# Redesigning a minibinder for an SRPBCC family protein

The target is an SRPBCC family protein from Flavobacteriia.

Target sequence: MNTQIEGREVVINKKQEDVFNHLSVPANFKDIMPEDVKSFEAGEDWFLFELKGVPAVKMKVAELNAPNSIVLKSASDKLSFELVGNLEANGDQTKARLNFRGDFNPMLKMMVTKPLTNFLGKLSDQLEKL

Starting binder: SSEKEYRILFIGVLIGLLVEEGYSASEMAKIIGKSFGIEISKYDFEGVVKLLEEVLKNKKTLTPDEAYKIKEKIYDKIFEKQQ

Backbone model:
């Protein structure tokens, strides 16, 4: 994928396997949504969230690589991207990092990189509080 | 507000997708307004077209800061037309 937006590393006060097991359940992504999220819905392998004033975003589980990573992919044919959670053991705690990745045309990449970086930071803030 | 920020993000997504698909500035302005459920008669349509013409003219040299300013102006012309 030609576009990567890397979040900051956070430390979660839970063991890696517990973090992975929690985040492997789509409904539990509600716990890392920023307060800006207007609505949240989940099924077996997907979740849907709504930011005020814009269409909802649906994500599907693409890969579960226990206990190291979770890959979610967008459900949209028009805007294809992935959200990747990378987990690493740090004693009894977990080092975690979120990344956006996708194949964006140059105009789209230029238009969305800054606001997506800001949103990823909000997700990381909530992730740290797990 | 966070609603304004998300709407500006969404405007950027639409511009990025529509420019690549070869839409004119007029067509893009119509699609953007429609995406918010706002009739052409209810906002500064010609102002939005002019801003989108600027995007098309400068698409290879536009910076993120310039793009943000244009998106914010588009937002203002759609949502703050009574000045």
């Amino acid at each position: 994928m030609n576009t990567q937006i890397e979040g900051r590393e956070v430390v979660i006060n839970k063991k890696q396997e517990d973090v992975f097991n929690h985040l492997s359940v789509p409904a539990n992504f509600k716990d890392i949504m920023p307060e800006d999220v207007k609505s949240f819905e989940a099924g077996e392998d997907w979740f849907l969230f709504e930011l005020k004033g814009v269409p909802a975003v649906k994500m599907k589980v693409a890969e579960l690589n226990a206990p190291n990573s979770i890959v979610l992919k967008s459900a949209s044919d028009k805007l294809s991207f992935e959200l990747v959670g990378n987990l690493e053991a740090n004693g009894d705690q977990t080092k975690a990092r979120l990344n956006f990745r996708g194949d964006f045309n140059p105009m789209l990449k230029m238009m969305v990189t800054k606001p997506l970086t800001n949103f990823l930071g909000k997700l990381s803030d909530q992730l740290e509080k797990l | 507000s966070s609603e304004k920020e998300y709407r500006i993000l969404f405007i950027g997504v639409l511009i990025g997708l529509l420019v690549e698909e070869g839409y004119s500035a007029s067509e893009m302005a119509k699609i953007i307004g429609k995406s918010f459920g706002i009739e052409i008669s209810k906002y500064d349509f010609e102002g939005v077209v002019k801003l989108l013409e600027e995007v098309l003219k400068n698409k290879k040299t536009l910076t993120p800061d310039e793009a943000y300013k244009i998106k914010e102006k588009i937002y203002d012309k759609i949502f703050e037309k009574q000045q």

Every structure and outcome here is computed rather than measured, with each effect judged by comparing predicted interfaces.

## Trial 1: Y6F

Problem: Tyr6, in the binder's first helix, hydrogen-bonds to target Asp36 and rests against Leu51, Val54 and Phe119. Does Y6F favour binding or disfavour it?

Solution: The prediction disfavours it, so the starting design remains the current lead. Phe6 keeps target Leu51 and Phe119 but loses Asp36 and Val54. The missing hydroxyl probably anchors the ring to the aspartate.

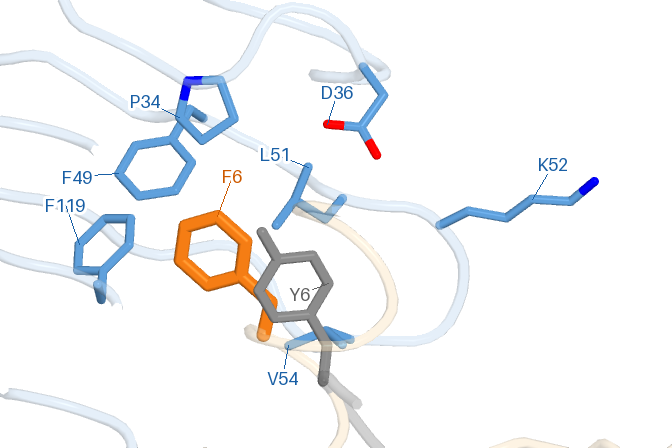
Y6F near target Asp36, Leu51 and Phe119, with the old side chain gray, the new one orange and target residues blue. Each close-up shows one of several predicted models, with close polar atoms joined by dashes; the text counts only contacts that most of the models share.

## Trial 2: G12F+I15Y+G16W

Problem: In binder helix 1, Gly12 grazes target Leu108 and Met111, Ile15 meets Met111, and Gly16's backbone hydrogen-bonds to Asn105. Does G12F+I15Y+G16W compromise recognition?

Solution: Yes, predicted recognition suffers badly, and no reliable binding arrangement emerges. Three aromatic rings may overcrowd a close-fitting helix face, though no replacement can be singled out.

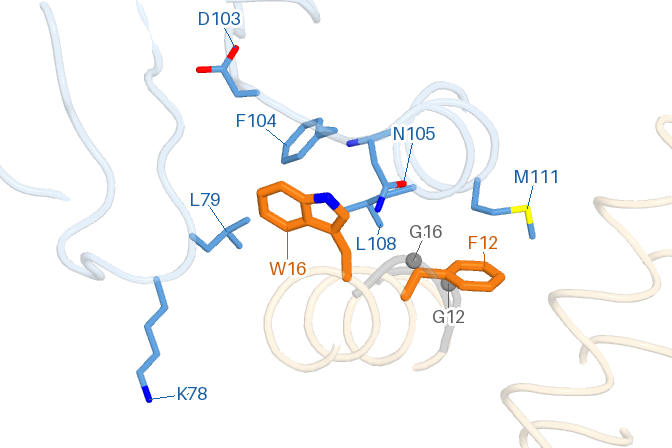
G16W and G12F near target Asn105, Leu108 and Met111.

## Trial 3: R7K+L9Q+F10M

Problem: Along binder helix 1, Arg7 touches target Gly53, Leu9 meets Val112 and Pro115, and Phe10 covers Val54 and Pro55. Could R7K+L9Q+F10M boost affinity?

Solution: No, it is predicted to reduce binding. The binder shifts: Lys7 loses its partner, Gln9 keeps only target Pro115, and Met10 meets Val54 and Pro115. Binder Tyr6 also slips off target Leu51 and Val54. Together, the replacements probably loosen the hydrophobic fit.

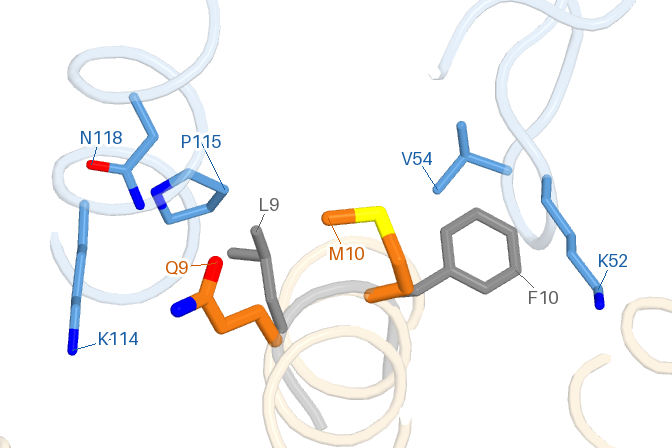
L9Q and F10M near target Val54 and Pro115, with the old binder laid onto the new pose.

## Trial 4: A67V

Problem: Ala67, in binder helix 4, lies against target Met110 and Met111. What does A67V mean for target engagement?

Solution: Essentially no change is predicted, and the current lead stays. Val67 touches both methionines, while binder Val13 loses target Leu108 and binder Leu62 loses Met110. The extra bulk seems to offer no net benefit.

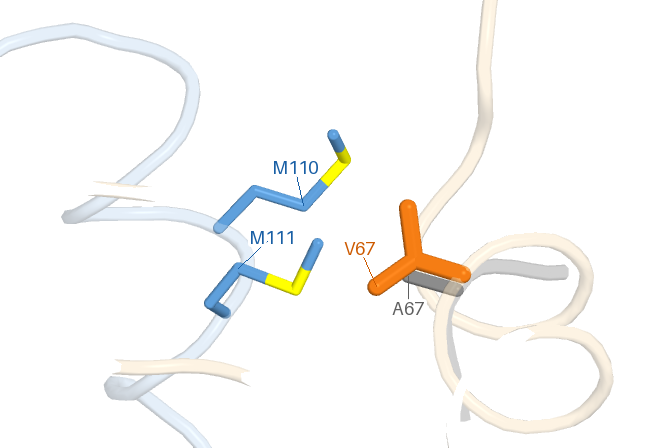
A67V beside target Met110 and Met111.

## Trial 5: L9I+G12S+L17A

Problem: In binder helix 1, Leu9 contacts target Val112 and Pro115, Gly12 skims Leu108 and Met111, and Leu17 brushes Lys78 and Leu108. Does L9I+G12S+L17A weaken binding?

Solution: Yes, modelled binding falls sharply. Ile9 meets target Pro115, Leu116 and Phe119, Ser12 hydrogen-bonds to Met111's backbone, and Ala17 has no lasting partner. Elsewhere, contacts with target Asn105, Met107 and Leu108 are lost, so the new interactions may come at the expense of the wider fit.

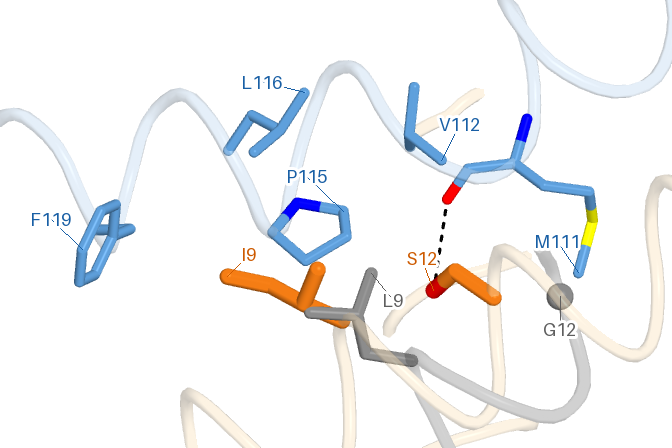
L9I and G12S near target Met111, Pro115 and Phe119.

## Trial 6: F10Y

Problem: Phe10, in binder helix 1, lies on the target's loop residues Val54 and Pro55. Does F10Y favour binding or disfavour it?

Solution: The prediction favours it, and this design becomes the current lead. Tyr10 keeps both partners. Binder Ser2 gains a hydrogen bond to target Asp36, Tyr6 reaches target Lys122, and Leu9 adds target Leu116. The new hydroxyl has no evident bonding partner, so it may help by subtly reseating the helix.

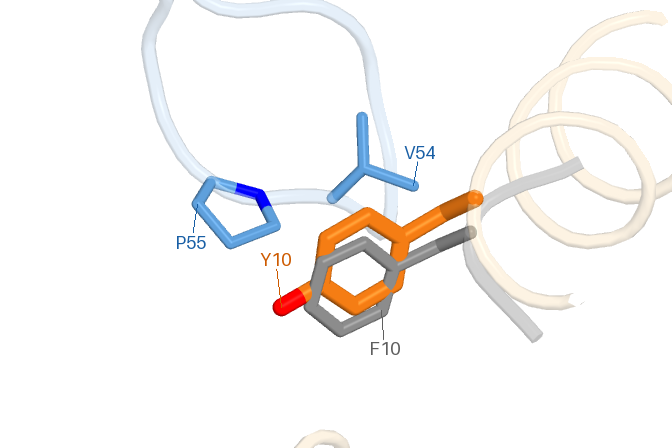
F10Y beside target Val54 and Pro55.

## Trial 7: P64E

Problem: Pro64, in binder helix 4, touches target Met110. Does P64E compromise recognition?

Solution: No, predicted recognition is about the same, and the current lead keeps proline. Glu64 touches target Thr113 instead, apparently an even trade.

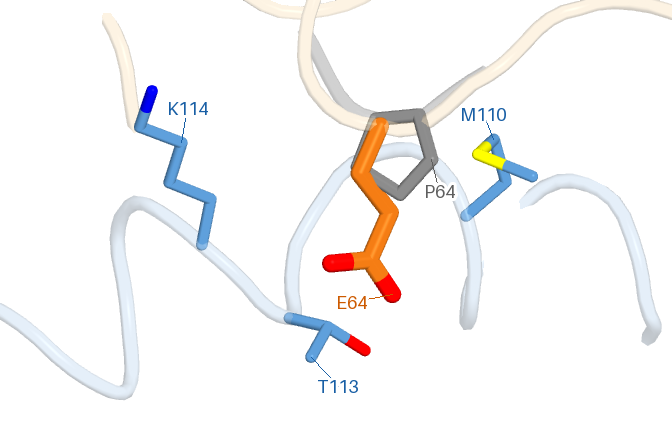
P64E near target Met110, Thr113 and Lys114.

## Trial 8: K69E

Problem: Lys69, in binder helix 4, has no consistent partner on the target. Could K69E boost affinity?

Solution: No, binding is expected to stay level, and the replacement is dropped. Glu69 also stays clear of the target, which probably explains why reversing the charge matters so little.

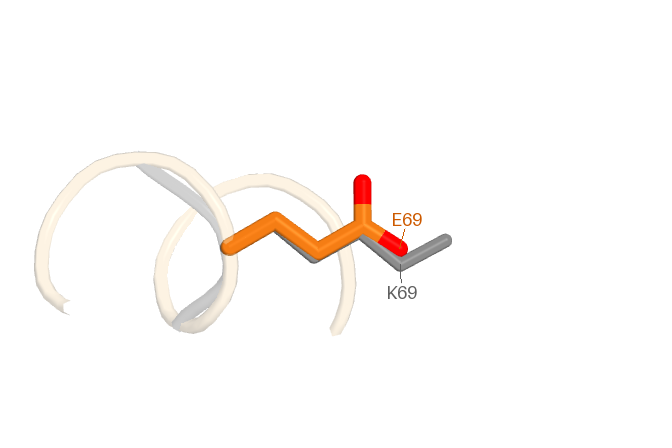
K69E, with no target residue close enough to draw.

## Trial 9: E5D+V13I+Y68H

Problem: In the current lead's helix 1, Glu5 forms a salt bridge with target Lys122 and Val13 touches target Leu79. Tyr68, in helix 4, lies against target Lys114 and Pro115. How does E5D+V13I+Y68H affect engagement?

Solution: Predicted engagement hardly changes, so the current lead stands. Asp5 and His68 lose their partners, while Ile13 adds target Leu108 and Val112. Fuller hydrophobic packing may offset the losses.

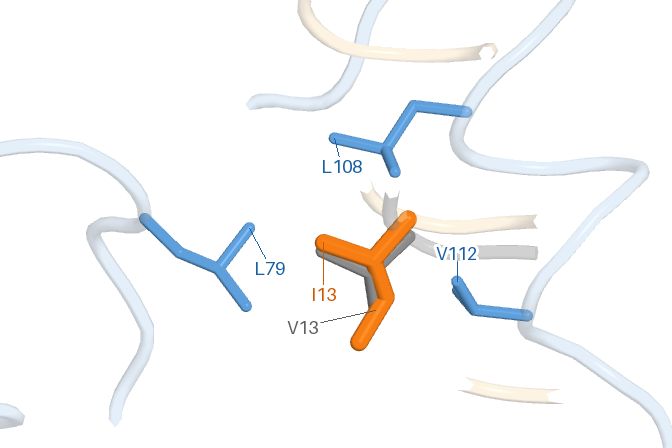
V13I among target Leu79, Leu108 and Val112.

## Trial 10: S2E+Y6M+A67S

Problem: Ser2 and Tyr6, in binder helix 1, both hydrogen-bond to target Asp36, and the ring also meets Leu51, Val54, Phe119 and Lys122. Ala67, in helix 4, touches target Met111. Does S2E+Y6M+A67S weaken binding?

Solution: Yes, predicted binding is far weaker, and the binder cannot be placed with confidence. Removing the tyrosine while putting a negative charge near target Asp36 is a plausible cause, though the effects cannot be separated.

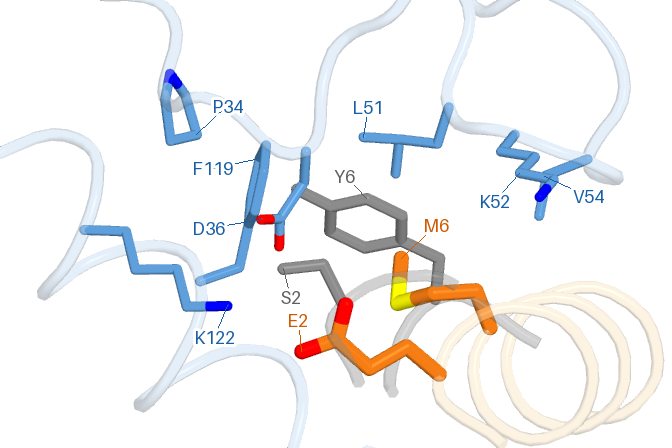
Y6M and S2E near target Asp36, Phe119 and Lys122.

## Trial 11: G37N+K71S+K81N

Problem: Binder loop residues Gly37 and Lys81 make no lasting contact with the target. Lys71, in helix 4, lies against target Met111 and hydrogen-bonds to its backbone. Does G37N+K71S+K81N favour binding or disfavour it?

Solution: The prediction favours it, and all three join F10Y in the current lead. Neither asparagine engages the target, and Ser71 only grazes Met111. Binder Val13 gains target Val112 and Pro64 gains target Thr113, while Val55 loses target Met111. These contacts do not clearly explain the improvement.

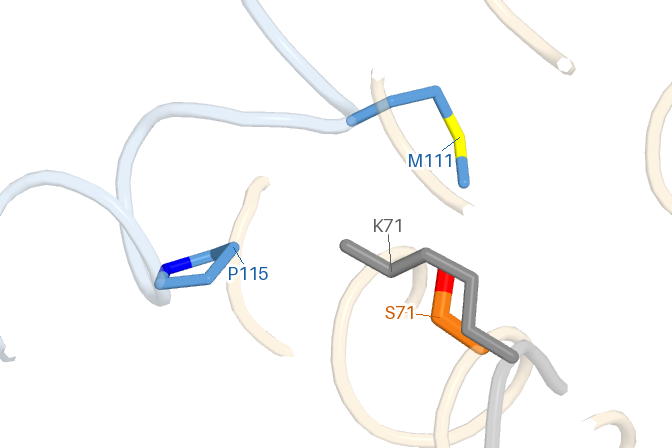
K71S near target Met111 and Pro115.

## Trial 12: E3R

Problem: Glu3, in binder helix 1, rests against target Lys52. Does E3R compromise recognition?

Solution: Yes, modelled recognition is compromised. Arg3 still touches the lysine, bringing two positive charges together. Hydrogen bonds from binder Tyr6 to target Asp36 and from binder Arg7 to target Gly53 disappear, suggesting that repulsion unsettles this end of the helix.

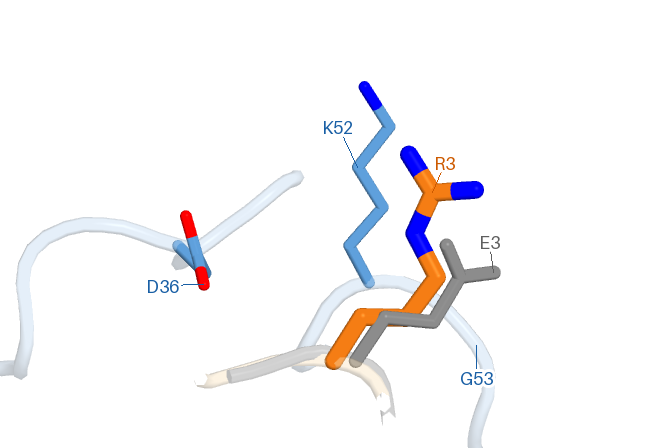
E3R near target Asp36, Lys52 and Gly53.

## Trial 13: L62N

Problem: Leu62, in a binder loop, brushes target Met107, Met110 and Met111. Could L62N boost affinity?

Solution: No, computed binding stays level, and leucine is kept. Asn62 only skims target Met110. This position is probably too peripheral for its polarity to matter much.

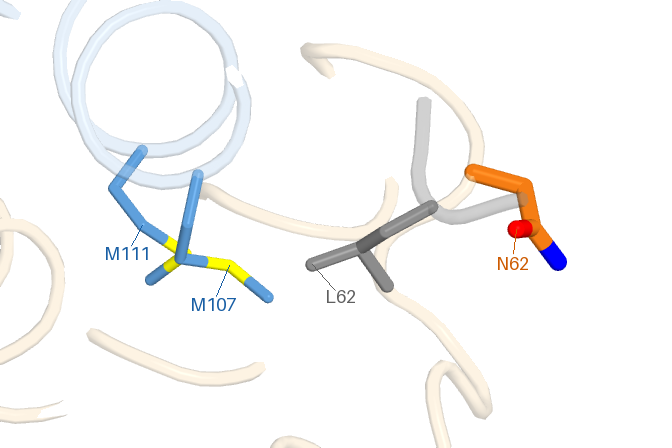
L62N near target Met107 and Met111.

## Trial 14: Y6L

Problem: In binder helix 1, Tyr6 bonds to target Asp36 amid Leu51, Val54, Phe119 and Lys122. What is the consequence of Y6L for engagement?

Solution: Much weaker engagement is predicted. Leu6 retains only target Leu51 and Phe119, and binder Arg7 loses its hydrogen bond to target Gly53. Hydrophobicity alone seems a poor substitute for tyrosine's ring and hydroxyl.

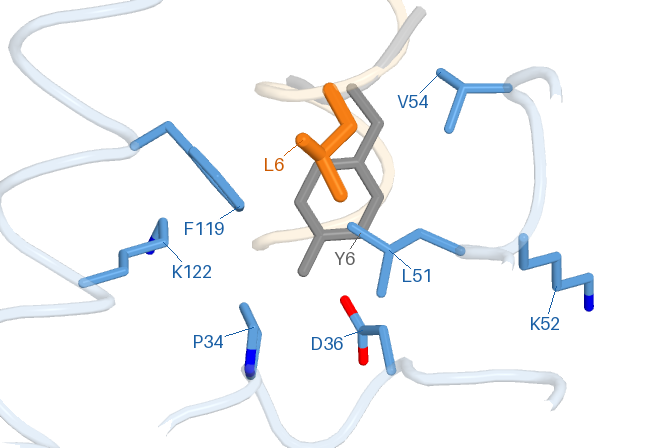
Y6L near target Asp36, Leu51 and Phe119.

## Trial 15: Y6W+R7K+E20D

Problem: Along binder helix 1, Tyr6 hydrogen-bonds to target Asp36, Arg7 bonds to Gly53's backbone, and Glu20 touches Asn105. Does Y6W+R7K+E20D weaken binding?

Solution: Yes, by a wide margin in the prediction. Trp6 touches target Leu51 and Phe119 and Lys7 touches Gly53, but both hydrogen bonds are gone. Asp20 scarcely reaches target Asn105. Losing Asp36 echoes Y6F and Y6L and may contribute, although this trial does not isolate it.

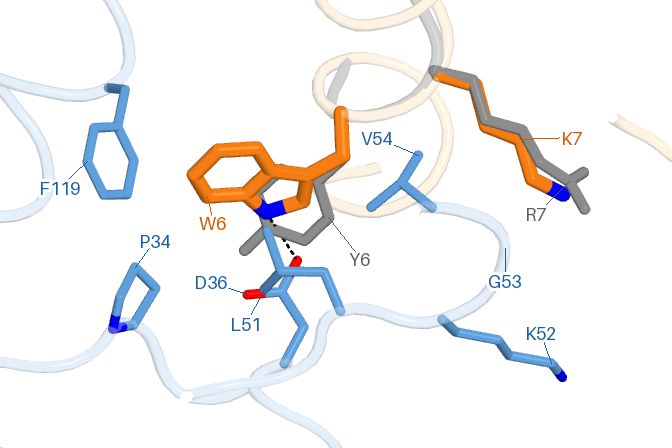
Y6W and R7K near target Asp36, Gly53 and Phe119.

## Trial 16: L9H

Problem: Leu9, in binder helix 1, sits against the target's helical Val112, Pro115 and Leu116. Does L9H favour binding or disfavour it?

Solution: The prediction strongly disfavours it and yields no dependable complex. Histidine's polar ring is probably a poor match for this nonpolar patch.

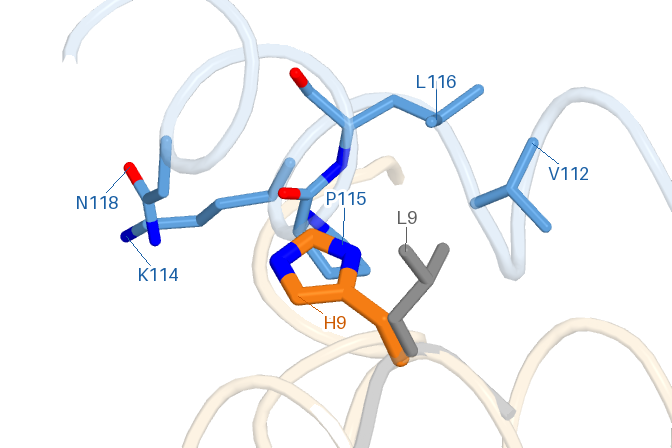
L9H near target Val112, Pro115 and Leu116, with the variant laid onto the earlier design's pose.

## Trial 17: E20D+D65E+S71Q

Problem: Glu20, in binder helix 1, touches target Asn105. In helix 4, Asp65 forms a salt bridge with target Lys114, and Ser71 grazes target Met111. Does E20D+D65E+S71Q compromise recognition?

Solution: No, predicted recognition is essentially unaffected, and the current lead stays. Asp20 keeps its partner, Glu65 loses the salt bridge, and Gln71 hydrogen-bonds to target Met111's backbone. Gain and loss may cancel.

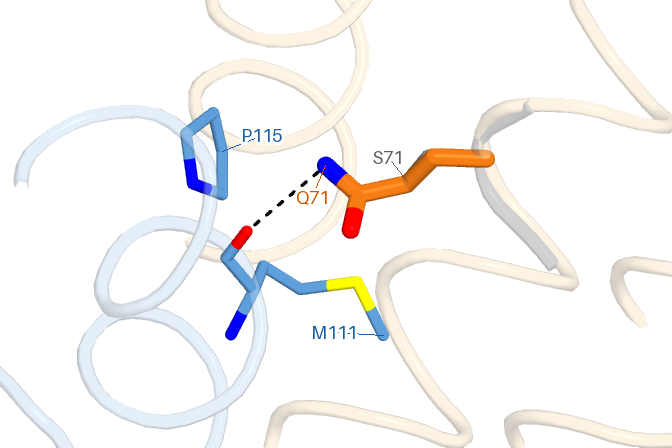
S71Q near target Met111 and Pro115.

## The final design: F10Y+G37N+K71S+K81N

The best design comes from trial 11. Its modelled interface is confident, and its predicted binding is far better than the starting binder's.

Final sequence: SSEKEYRILYIGVLIGLLVEEGYSASEMAKIIGKSFNIEISKYDFEGVVKLLEEVLKNKKTLTPDEAYKISEKIYDKIFENQQ

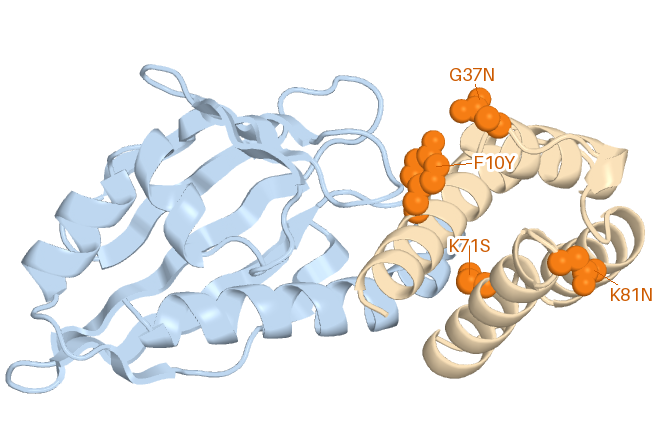
The final complex, with the target pale blue, the binder pale orange and side chains that differ from the start as orange spheres.

## What this target wants from a binder

The predictions favour an interface carried by binder helix 1. Position 6 wants tyrosine, whose ring meets target Leu51, Val54 and Phe119 while its hydroxyl reaches Asp36. Position 9 suits leucine against target Val112, Pro115 and Leu116. At position 10, tyrosine outperforms phenylalanine over target Val54 and Pro55.

Around this core, the favoured design pairs binder Ser2, Glu3, Glu5 and Arg7 with target Asp36, Lys52, Lys122 and Gly53, respectively. Binder helix 4, which covers the target from Met110 to Pro115, appears more tolerant of change. Binder Asn37, Ser71 and Asn81 are supported only as a set.

The predictions argue against removing the binder's Tyr6, placing histidine at position 9, or putting a positive charge at position 3. Enlarging binder Gly12 or Gly16 also looks risky, although that evidence comes only from combined replacements.